# Nanobody design against a Helicobacter OB domain protein

The target is a transport-associated OB type 1 domain-containing protein from Helicobacter.

Target sequence: MNQLKAQIISLQESENILFIKMSAQDYCFSAVGLGGDYVLWEQVDLCFKESDVMLAHPKSAGLISARNKFLSPILHIEHNGVLARVEFDVLETKVCALITYEALRELQVEQHDKFYWFVKSSDLIVQKRA

Starting nanobody, numbered sequentially along the chain: QVQLQESGGGLVQPGGSLRLSCAASGSLSIFKMMGWYRQAPGKQRELVAAIFSRGGPEYADSVKGRFTISRDNAKNTVYLQMNSLKPEDTAVYYCTALDRADNRFYWGQGTQVTVSS

Predicted starting complex, target first:
Amino acid sequence: MNQLKAQIISLQESENILFIKMSAQDYCFSAVGLGGDYVLWEQVDLCFKESDVMLAHPKSAGLISARNKFLSPILHIEHNGVLARVEFDVLETKVCALITYEALRELQVEQHDKFYWFVKSSDLIVQKRA
Amino acid sequence: QVQLQESGGGLVQPGGSLRLSCAASGSLSIFKMMGWYRQAPGKQRELVAAIFSRGGPEYADSVKGRFTISRDNAKNTVYLQMNSLKPEDTAVYYCTALDRADNRFYWGQGTQVTVSS
């Protein structure tokens, strides 16, 4: 589970559907949720599964529907022949992606290279802090 | 490489007005959002106003009705019109832009605004 500290910077609501934009360090994240009593500038936890993180080669950056698309250097790669865990340097924290080993090899993912990683707005979980 | 340059800061009396400008080194079309943050001494940087590529402008509650953000795409410039200024508006004002390609915020160097009698 990836977890980032974030601050709400935009709230748009239509028919009980909420579109939330958040700042985490120097990056902007967007999430979609149902209802809630969020307020502008509120500090929240931004959570998402490692398996919901996708990668794209830097030269394959096209138009995609995922709103959370970032370019980060790779710190570390672990694999066991079936699955691969790719760890990205996201300033003060790390974001991990869990993909198949076959995908790792086809994309030619290497440590210290920069790759796009992305996650859909519907795959983000915004948790209020106690 | 994105470059942002602020201008228009200065000293003004309470109730006065200032207009801040932020010139971008290239087309504003590469940004999802442009806006203004401010930071007073010993305080955290806070969002003042933002204008998104899709949607209307958004403002912090403390400045609603007094500040107006606008943009001029032909001049690659974003403006902050600040009216009815108060001493609590004293801060360094930073222009920011959110890059469409990498979702990263870029910052100008800041311009000082001082509201004092």

All structures and binding effects described here are computed predictions, not measurements.

## In and around CDR3

In the starting nanobody, our first reference, Ala101 grazes target Lys69 and Tyr116. Would the Ala101 to Ile variant be a stronger or a weaker candidate?

Neither; predicted binding is about equal, so the reference stays. Ile finds no steady partner. Binder Phe105 gains contact with target Ser23, while binder Phe52 loses target Lys21.

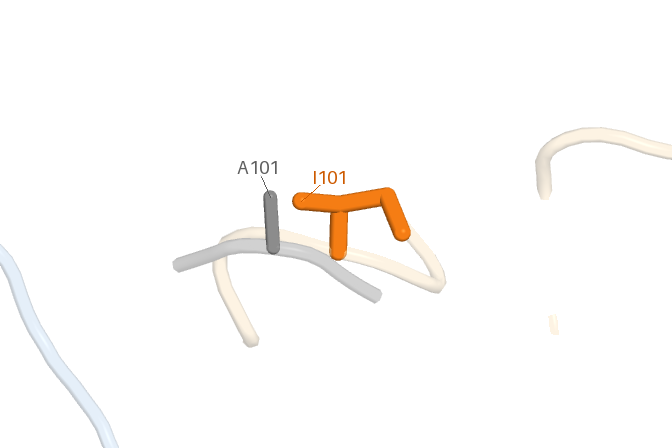
Ala101 to Ile, with the old side chain gray and the new one orange; target residues, blue in close-ups, are too distant to appear here. Throughout, dashed lines are the polar contacts of just the one model drawn; only those that persist from model to model count as bonds in the text.

Binder Lys32 hydrogen-bonds to the backbone of target Arg67, and binder Leu98 rests against target Cys28. Do Lys32 to Asp and Leu98 to Tyr together affect binding?

They seem to: predicted binding weakens, and no reliable pose emerges. Tyr may be too bulky beside target Cys28, but either replacement could be responsible.

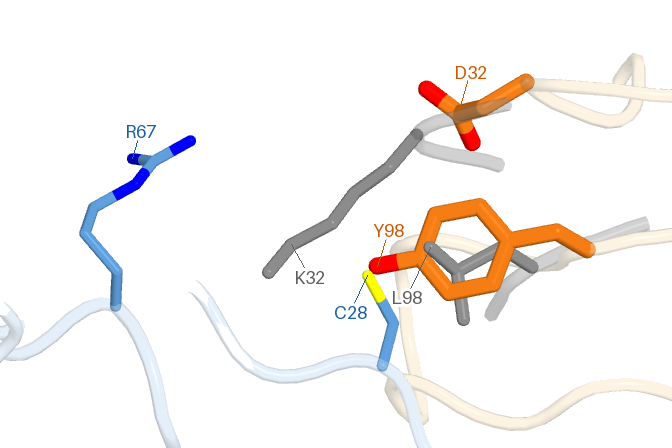
Lys32 to Asp and Leu98 to Tyr, with target Cys28 and Arg67.

Binder Arg104 lies against target Tyr27. Binder Phe105 covers target Asp26, Tyr27 and Cys28, with a backbone hydrogen bond to Asp26. Before ordering Arg104 to Tyr with Phe105 to Asn, should we expect the pair to hurt?

Yes, modelled binding suffers, and the nanobody's placement becomes uncertain. Small, polar Asn probably cannot cover the same surface as Phe, though Tyr may share the blame.

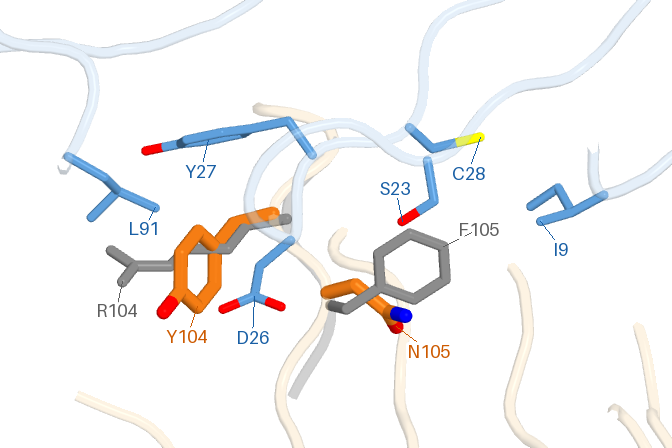
Arg104 to Tyr and Phe105 to Asn, with target Asp26, Tyr27 and Cys28.

Binder Arg54 has no steady target contact, and binder Asp102 only brushes target Tyr27, Lys69, Phe70 and Leu71. Is Arg54 to Phe with Asp102 to Glu bad news?

No, the prediction is neutral, and the pair is not kept. Phe skims target Gln12 and the longer Glu reaches target Leu71, apparently too little to matter.

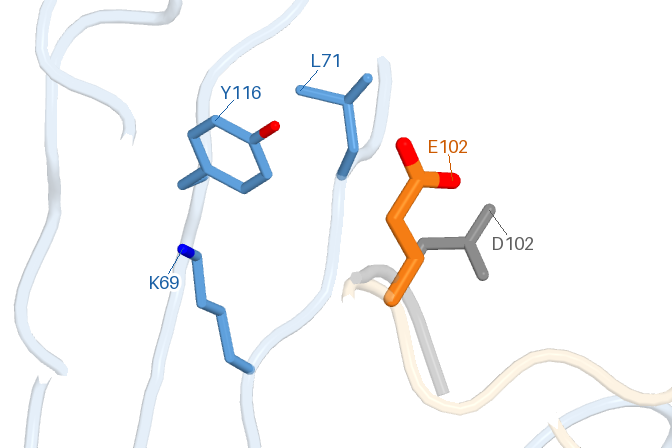
Asp102 to Glu, with target Lys69, Leu71 and Tyr116.

Binder Phe105 spans target Asp26 through Cys28. Would Phe105 to Val alone make a stronger or a weaker candidate?

Much weaker, the prediction suggests, with no dependable pose. Val is hydrophobic but short and branched, so the site probably needs the reach and flat face of the ring.

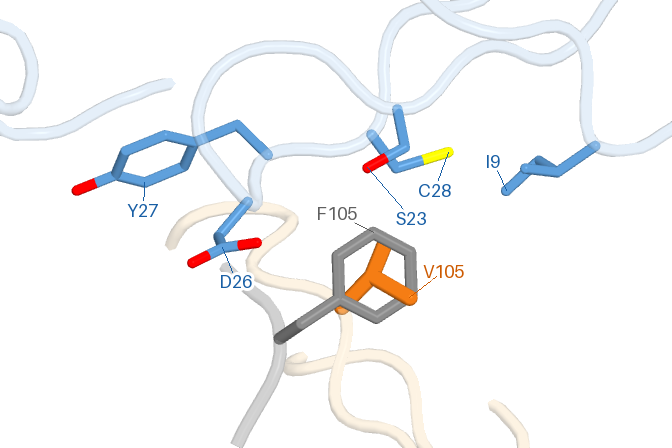
Phe105 to Val, with target Ser23, Asp26, Tyr27 and Cys28.

## CDR2 and the CDR3 stretch facing target Cys28

Binder Phe52 leans on target Lys21. Does Phe52 to Leu affect binding?

It seems to: computed binding weakens, and the complex cannot be placed with confidence. An aromatic face may cover the long aliphatic part of a lysine better than Leu can.

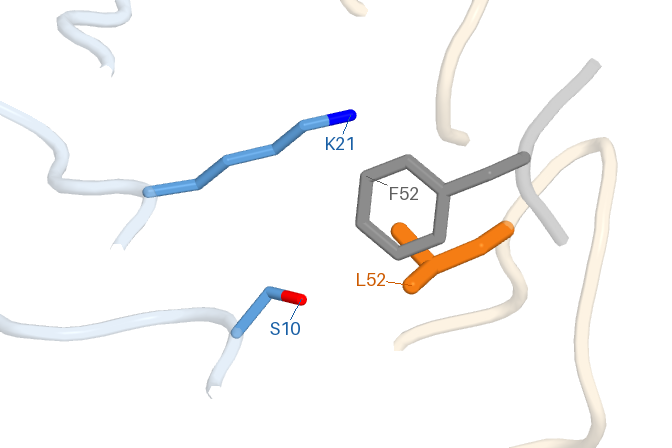
Phe52 to Leu, with target Ser10 and Lys21.

Binder Glu58 makes only glancing contact with target Ser10. Is Glu58 to Ile expected to hurt?

No, it is essentially neutral in the prediction, and the reference stands. Ile holds no steady contact, and binder Phe52 loses target Lys21. Glu seems to contribute little in this design.

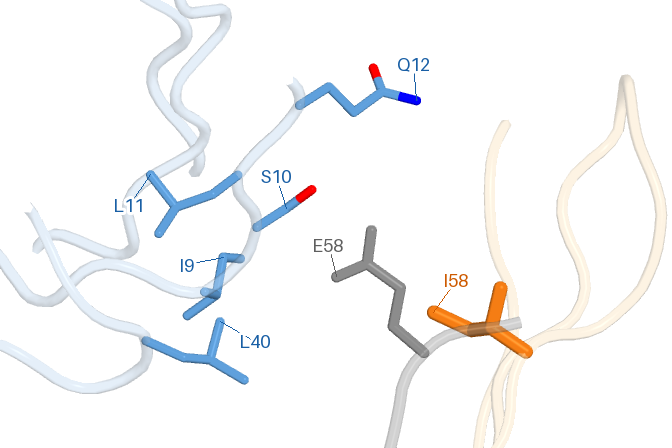
Glu58 to Ile, with target Ser10 and Leu40.

Binder Leu98 sits against target Cys28. Is Leu98 to Val bad news?

No, good news: predicted binding rises sharply, and this variant becomes the reference. Val still touches target Cys28. Elsewhere, binder Phe52 gains target Ile9, binder Asn103 settles against target Cys28, and the backbone of binder Arg54 hydrogen-bonds to target Gln12. The shorter side chain probably lets the surrounding loops seat more closely.

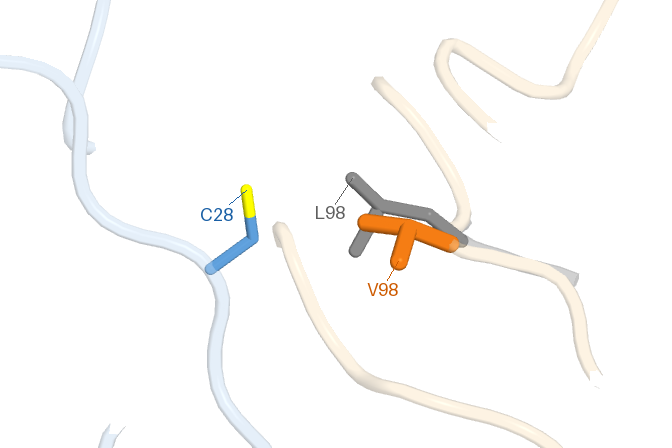
Leu98 to Val, with target Cys28.

Binder Asn103 hydrogen-bonds to the backbones of target Cys28, Arg67 and Lys69 and touches target Phe70. Binder Phe105 now covers target Ser23 as well as Asp26 through Cys28. Would Asn103 to Met with Phe105 to Tyr be stronger or weaker?

Far weaker, by prediction. The pose shifts: Met only skims target Gln7 and Gln43, Tyr lands on target Trp41, and binder Arg54 loses its bond to target Gln12. Met lacks the hydrogen-bonding amide of Asn, a plausible cause, although the added hydroxyl of Tyr may also matter.

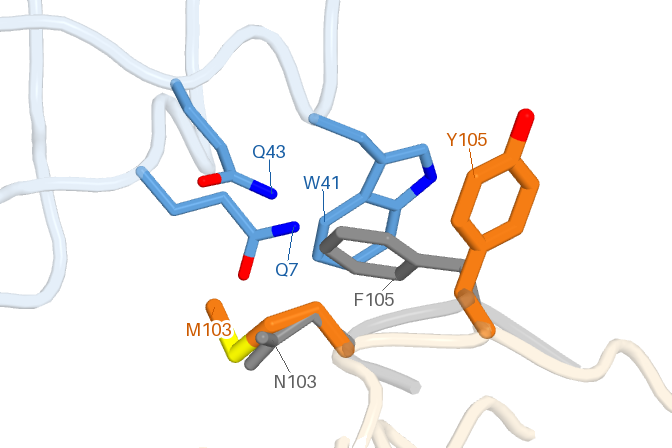
Asn103 to Met and Phe105 to Tyr, with the old binder laid onto the new pose beside target Gln7, Trp41 and Gln43.

## Across the three binding loops

In the current reference, binder Lys32 only grazes target Cys28, Ser30 and Arg67, while binder Phe52 contacts target Ile9, Ser10 and Lys21. Do Lys32 to Glu and Phe52 to Trp affect binding?

They seem to: modelled binding improves, and both enter the reference. Glu forms salt bridges with target Lys21 and Arg67, and Trp keeps the old ring's partners while adding target Cys28. Binder Glu58 now hydrogen-bonds to target Ser10, though binder Asn103 no longer nestles against target Cys28. Complementary charge and a broader ring could each help; this pair cannot separate them.

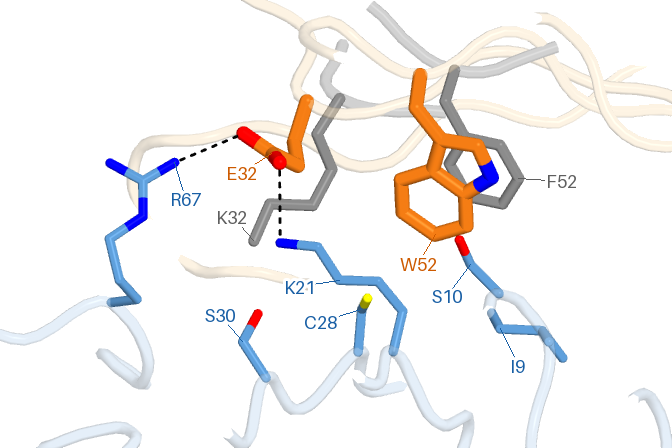
Lys32 to Glu and Phe52 to Trp, with target Ile9, Ser10, Lys21, Cys28 and Arg67.

Binder Glu58 now both touches and hydrogen-bonds to target Ser10. Before ordering Glu58 to Thr, should we expect it to hurt?

No, it actually helps predicted binding, and Thr joins the reference. It trades target Ser10 for target Leu40 and Trp41. A compact, uncharged side chain may suit that hydrophobic patch. Ile brought no gain in the earlier design, so hydrophobicity alone is an unlikely explanation.

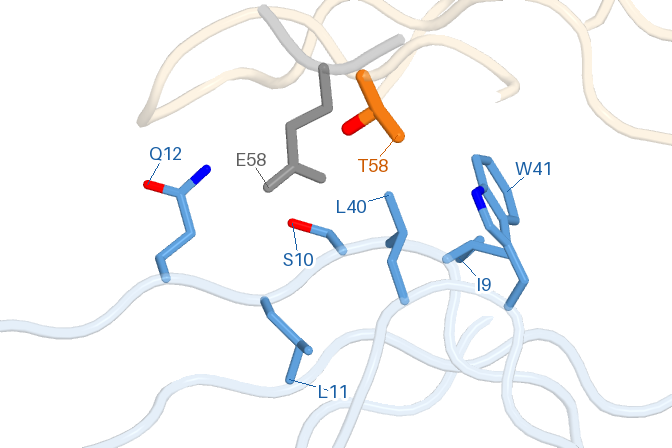
Glu58 to Thr, with target Ser10, Leu40 and Trp41.

Binder Ala101 still lightly touches target Lys69 and Tyr116. Is Ala101 to Ile bad news in this reference?

Yes, computed binding suffers, so Ala stays. Ile merely grazes target Lys69, and binder Thr58 loses target Leu40 and Trp41. Local contacts do not explain that loss, but a replacement that was neutral in one design can evidently be costly in another.

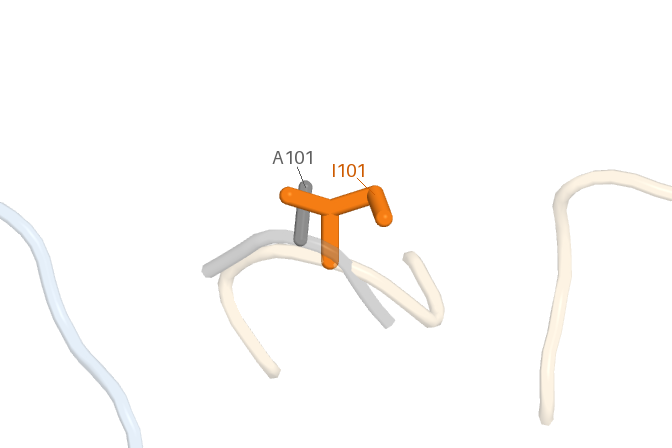
Ala101 to Ile, with no target residue near enough to draw.

Binder Glu32 pairs with target Lys21 and Arg67. Would Glu32 to Trp be stronger or weaker?

Weaker, the model suggests. Trp lies against target Arg67, but both salt bridges vanish and binder Thr58 loses target Leu40. This suggests that Glu itself contributes, and that bulk cannot replace its charge pairing.

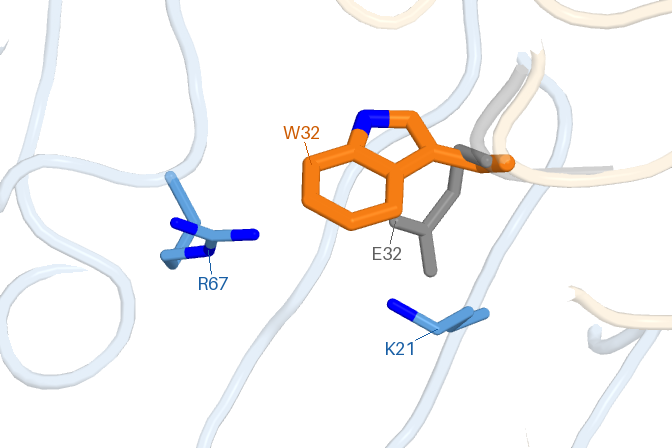
Glu32 to Trp, with target Lys21 and Arg67.

## CDR3 positions 102 to 105, with CDR2

Binder Asn103 hydrogen-bonds to the backbones of target Cys28, Arg67 and Lys69, beside target Phe70. Does Asn103 to Val affect binding?

It seems to: predicted binding weakens greatly. Val retains the backbone-to-backbone bond with target Cys28 and the contact with Phe70, but loses the bonds to Arg67 and Lys69. Those amide hydrogen bonds therefore look central to the interface.

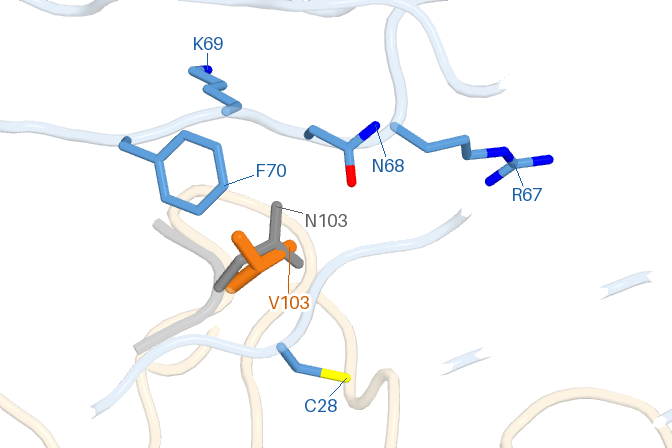
Asn103 to Val, with target Cys28, Arg67, Lys69 and Phe70.

Binder Arg104 rests along target Tyr27. Is Arg104 to Lys expected to hurt?

No, the prediction is essentially unchanged, and Arg stays. Lys makes the same contact, probably because either long, positively charged side chain can lie along the ring.

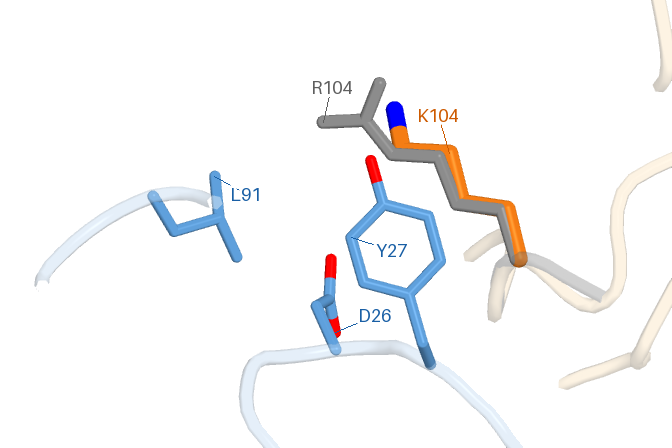
Arg104 to Lys, with target Asp26, Tyr27 and Leu91.

Binder Trp52 covers target Ile9, Ser10, Lys21 and Cys28, and binder Thr58 meets target Leu40 and Trp41. Is Trp52 to Asn with Thr58 to Tyr bad news?

Yes, modelled binding suffers badly, and the pose moves. Asn hydrogen-bonds to the backbone of target Ile9 and touches Leu40 and Trp41, while Tyr keeps only Trp41. Binder Glu32 gains target Ser10 but loses its bridge to target Arg67, and binder Leu47 leaves target Ile9 and Trp41. Losing the broad ring, crowding position 58, or both could unseat the nanobody.

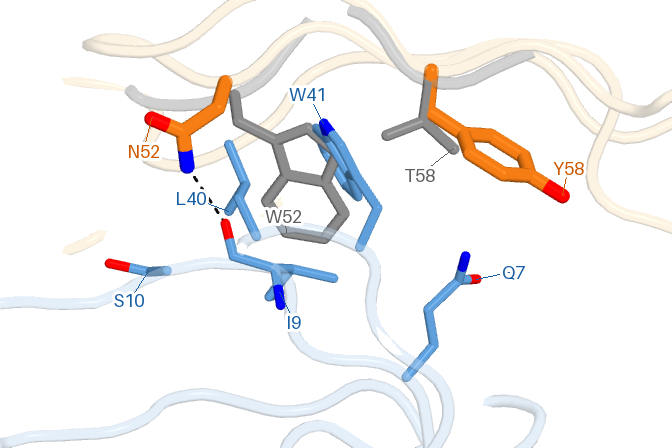
Trp52 to Asn and Thr58 to Tyr, with the old binder laid onto the new pose beside target Ile9, Leu40 and Trp41.

Binder Asp102 lightly brushes target Tyr27, Lys69, Phe70 and Leu71. Would Asp102 to Phe be stronger or weaker?

Weaker, by prediction. Phe reaches target Leu71 and Tyr116, and binder Asn103 regains close contact with target Cys28, but binder Thr58 loses target Leu40 and Trp41. The ring may tilt the nanobody, or the negative charge near target Lys69 may be missed.

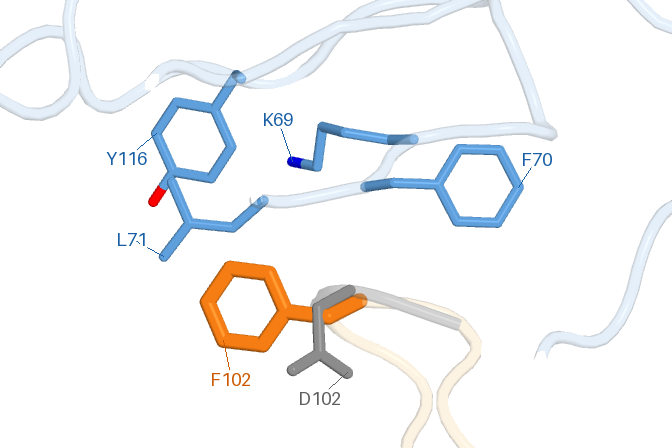
Asp102 to Phe, with target Lys69, Leu71 and Tyr116.

Binder Phe105 covers target Ser23, Asp26, Tyr27 and Cys28. Does Phe105 to Arg affect binding?

It seems to: computed binding falls steeply, leaving no trustworthy pose. Even with target Asp26 nearby, a flexible, charged side chain appears a poor substitute for the nonpolar ring.

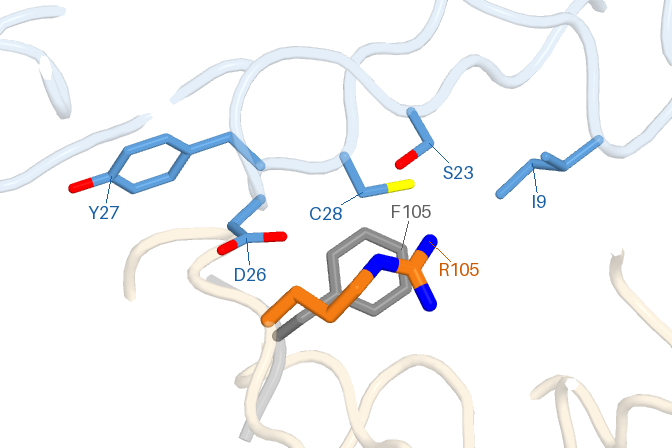
Phe105 to Arg, with target Ser23, Asp26, Tyr27 and Cys28.

## What the target asks of a binder

The best design overall carries Lys32 to Glu, Phe52 to Trp, Glu58 to Thr and Leu98 to Val. It is predicted to bind far better than the start, with a confidently modelled interface.

Final sequence: QVQLQESGGGLVQPGGSLRLSCAASGSLSIFEMMGWYRQAPGKQRELVAAIWSRGGPTYADSVKGRFTISRDNAKNTVYLQMNSLKPEDTAVYYCTAVDRADNRFYWGQGTQVTVSS

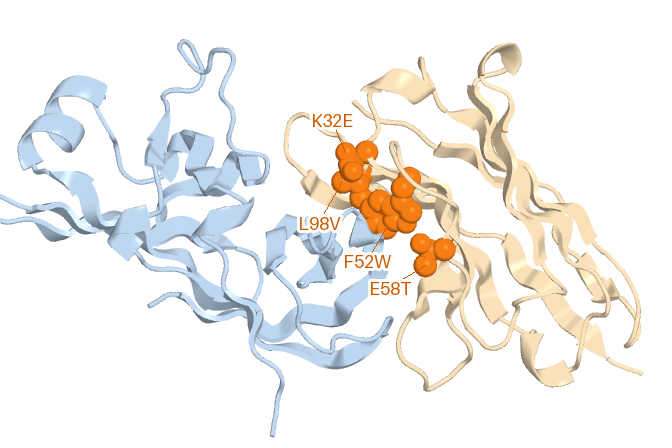
The final complex, with the target pale blue, the binder pale orange and side chains that differ from the start as orange spheres.

In CDR3, the predictions favor Asn103 to hydrogen-bond to the target backbone, Phe105 to cover target Ser23 and Asp26 through Cys28, and a compact Val98 against target Cys28. Binder position 104 accepts Arg or Lys along target Tyr27.

Elsewhere, they favor Glu32 between target Lys21 and Arg67, a broad aromatic at binder position 52 over target Ile9, Ser10, Lys21 and Cys28, and a small Thr58 beside target Leu40 and Trp41. Framework Leu47 also contacts target Ile9 and Trp41, though it is never varied.

The predictions argue against replacing binder Asn103 or Phe105, removing the ring at 52, or trading Glu32 for bulk. They also discourage large hydrophobic side chains at binder positions 101 and 102, which coincide with lost contacts elsewhere on the interface.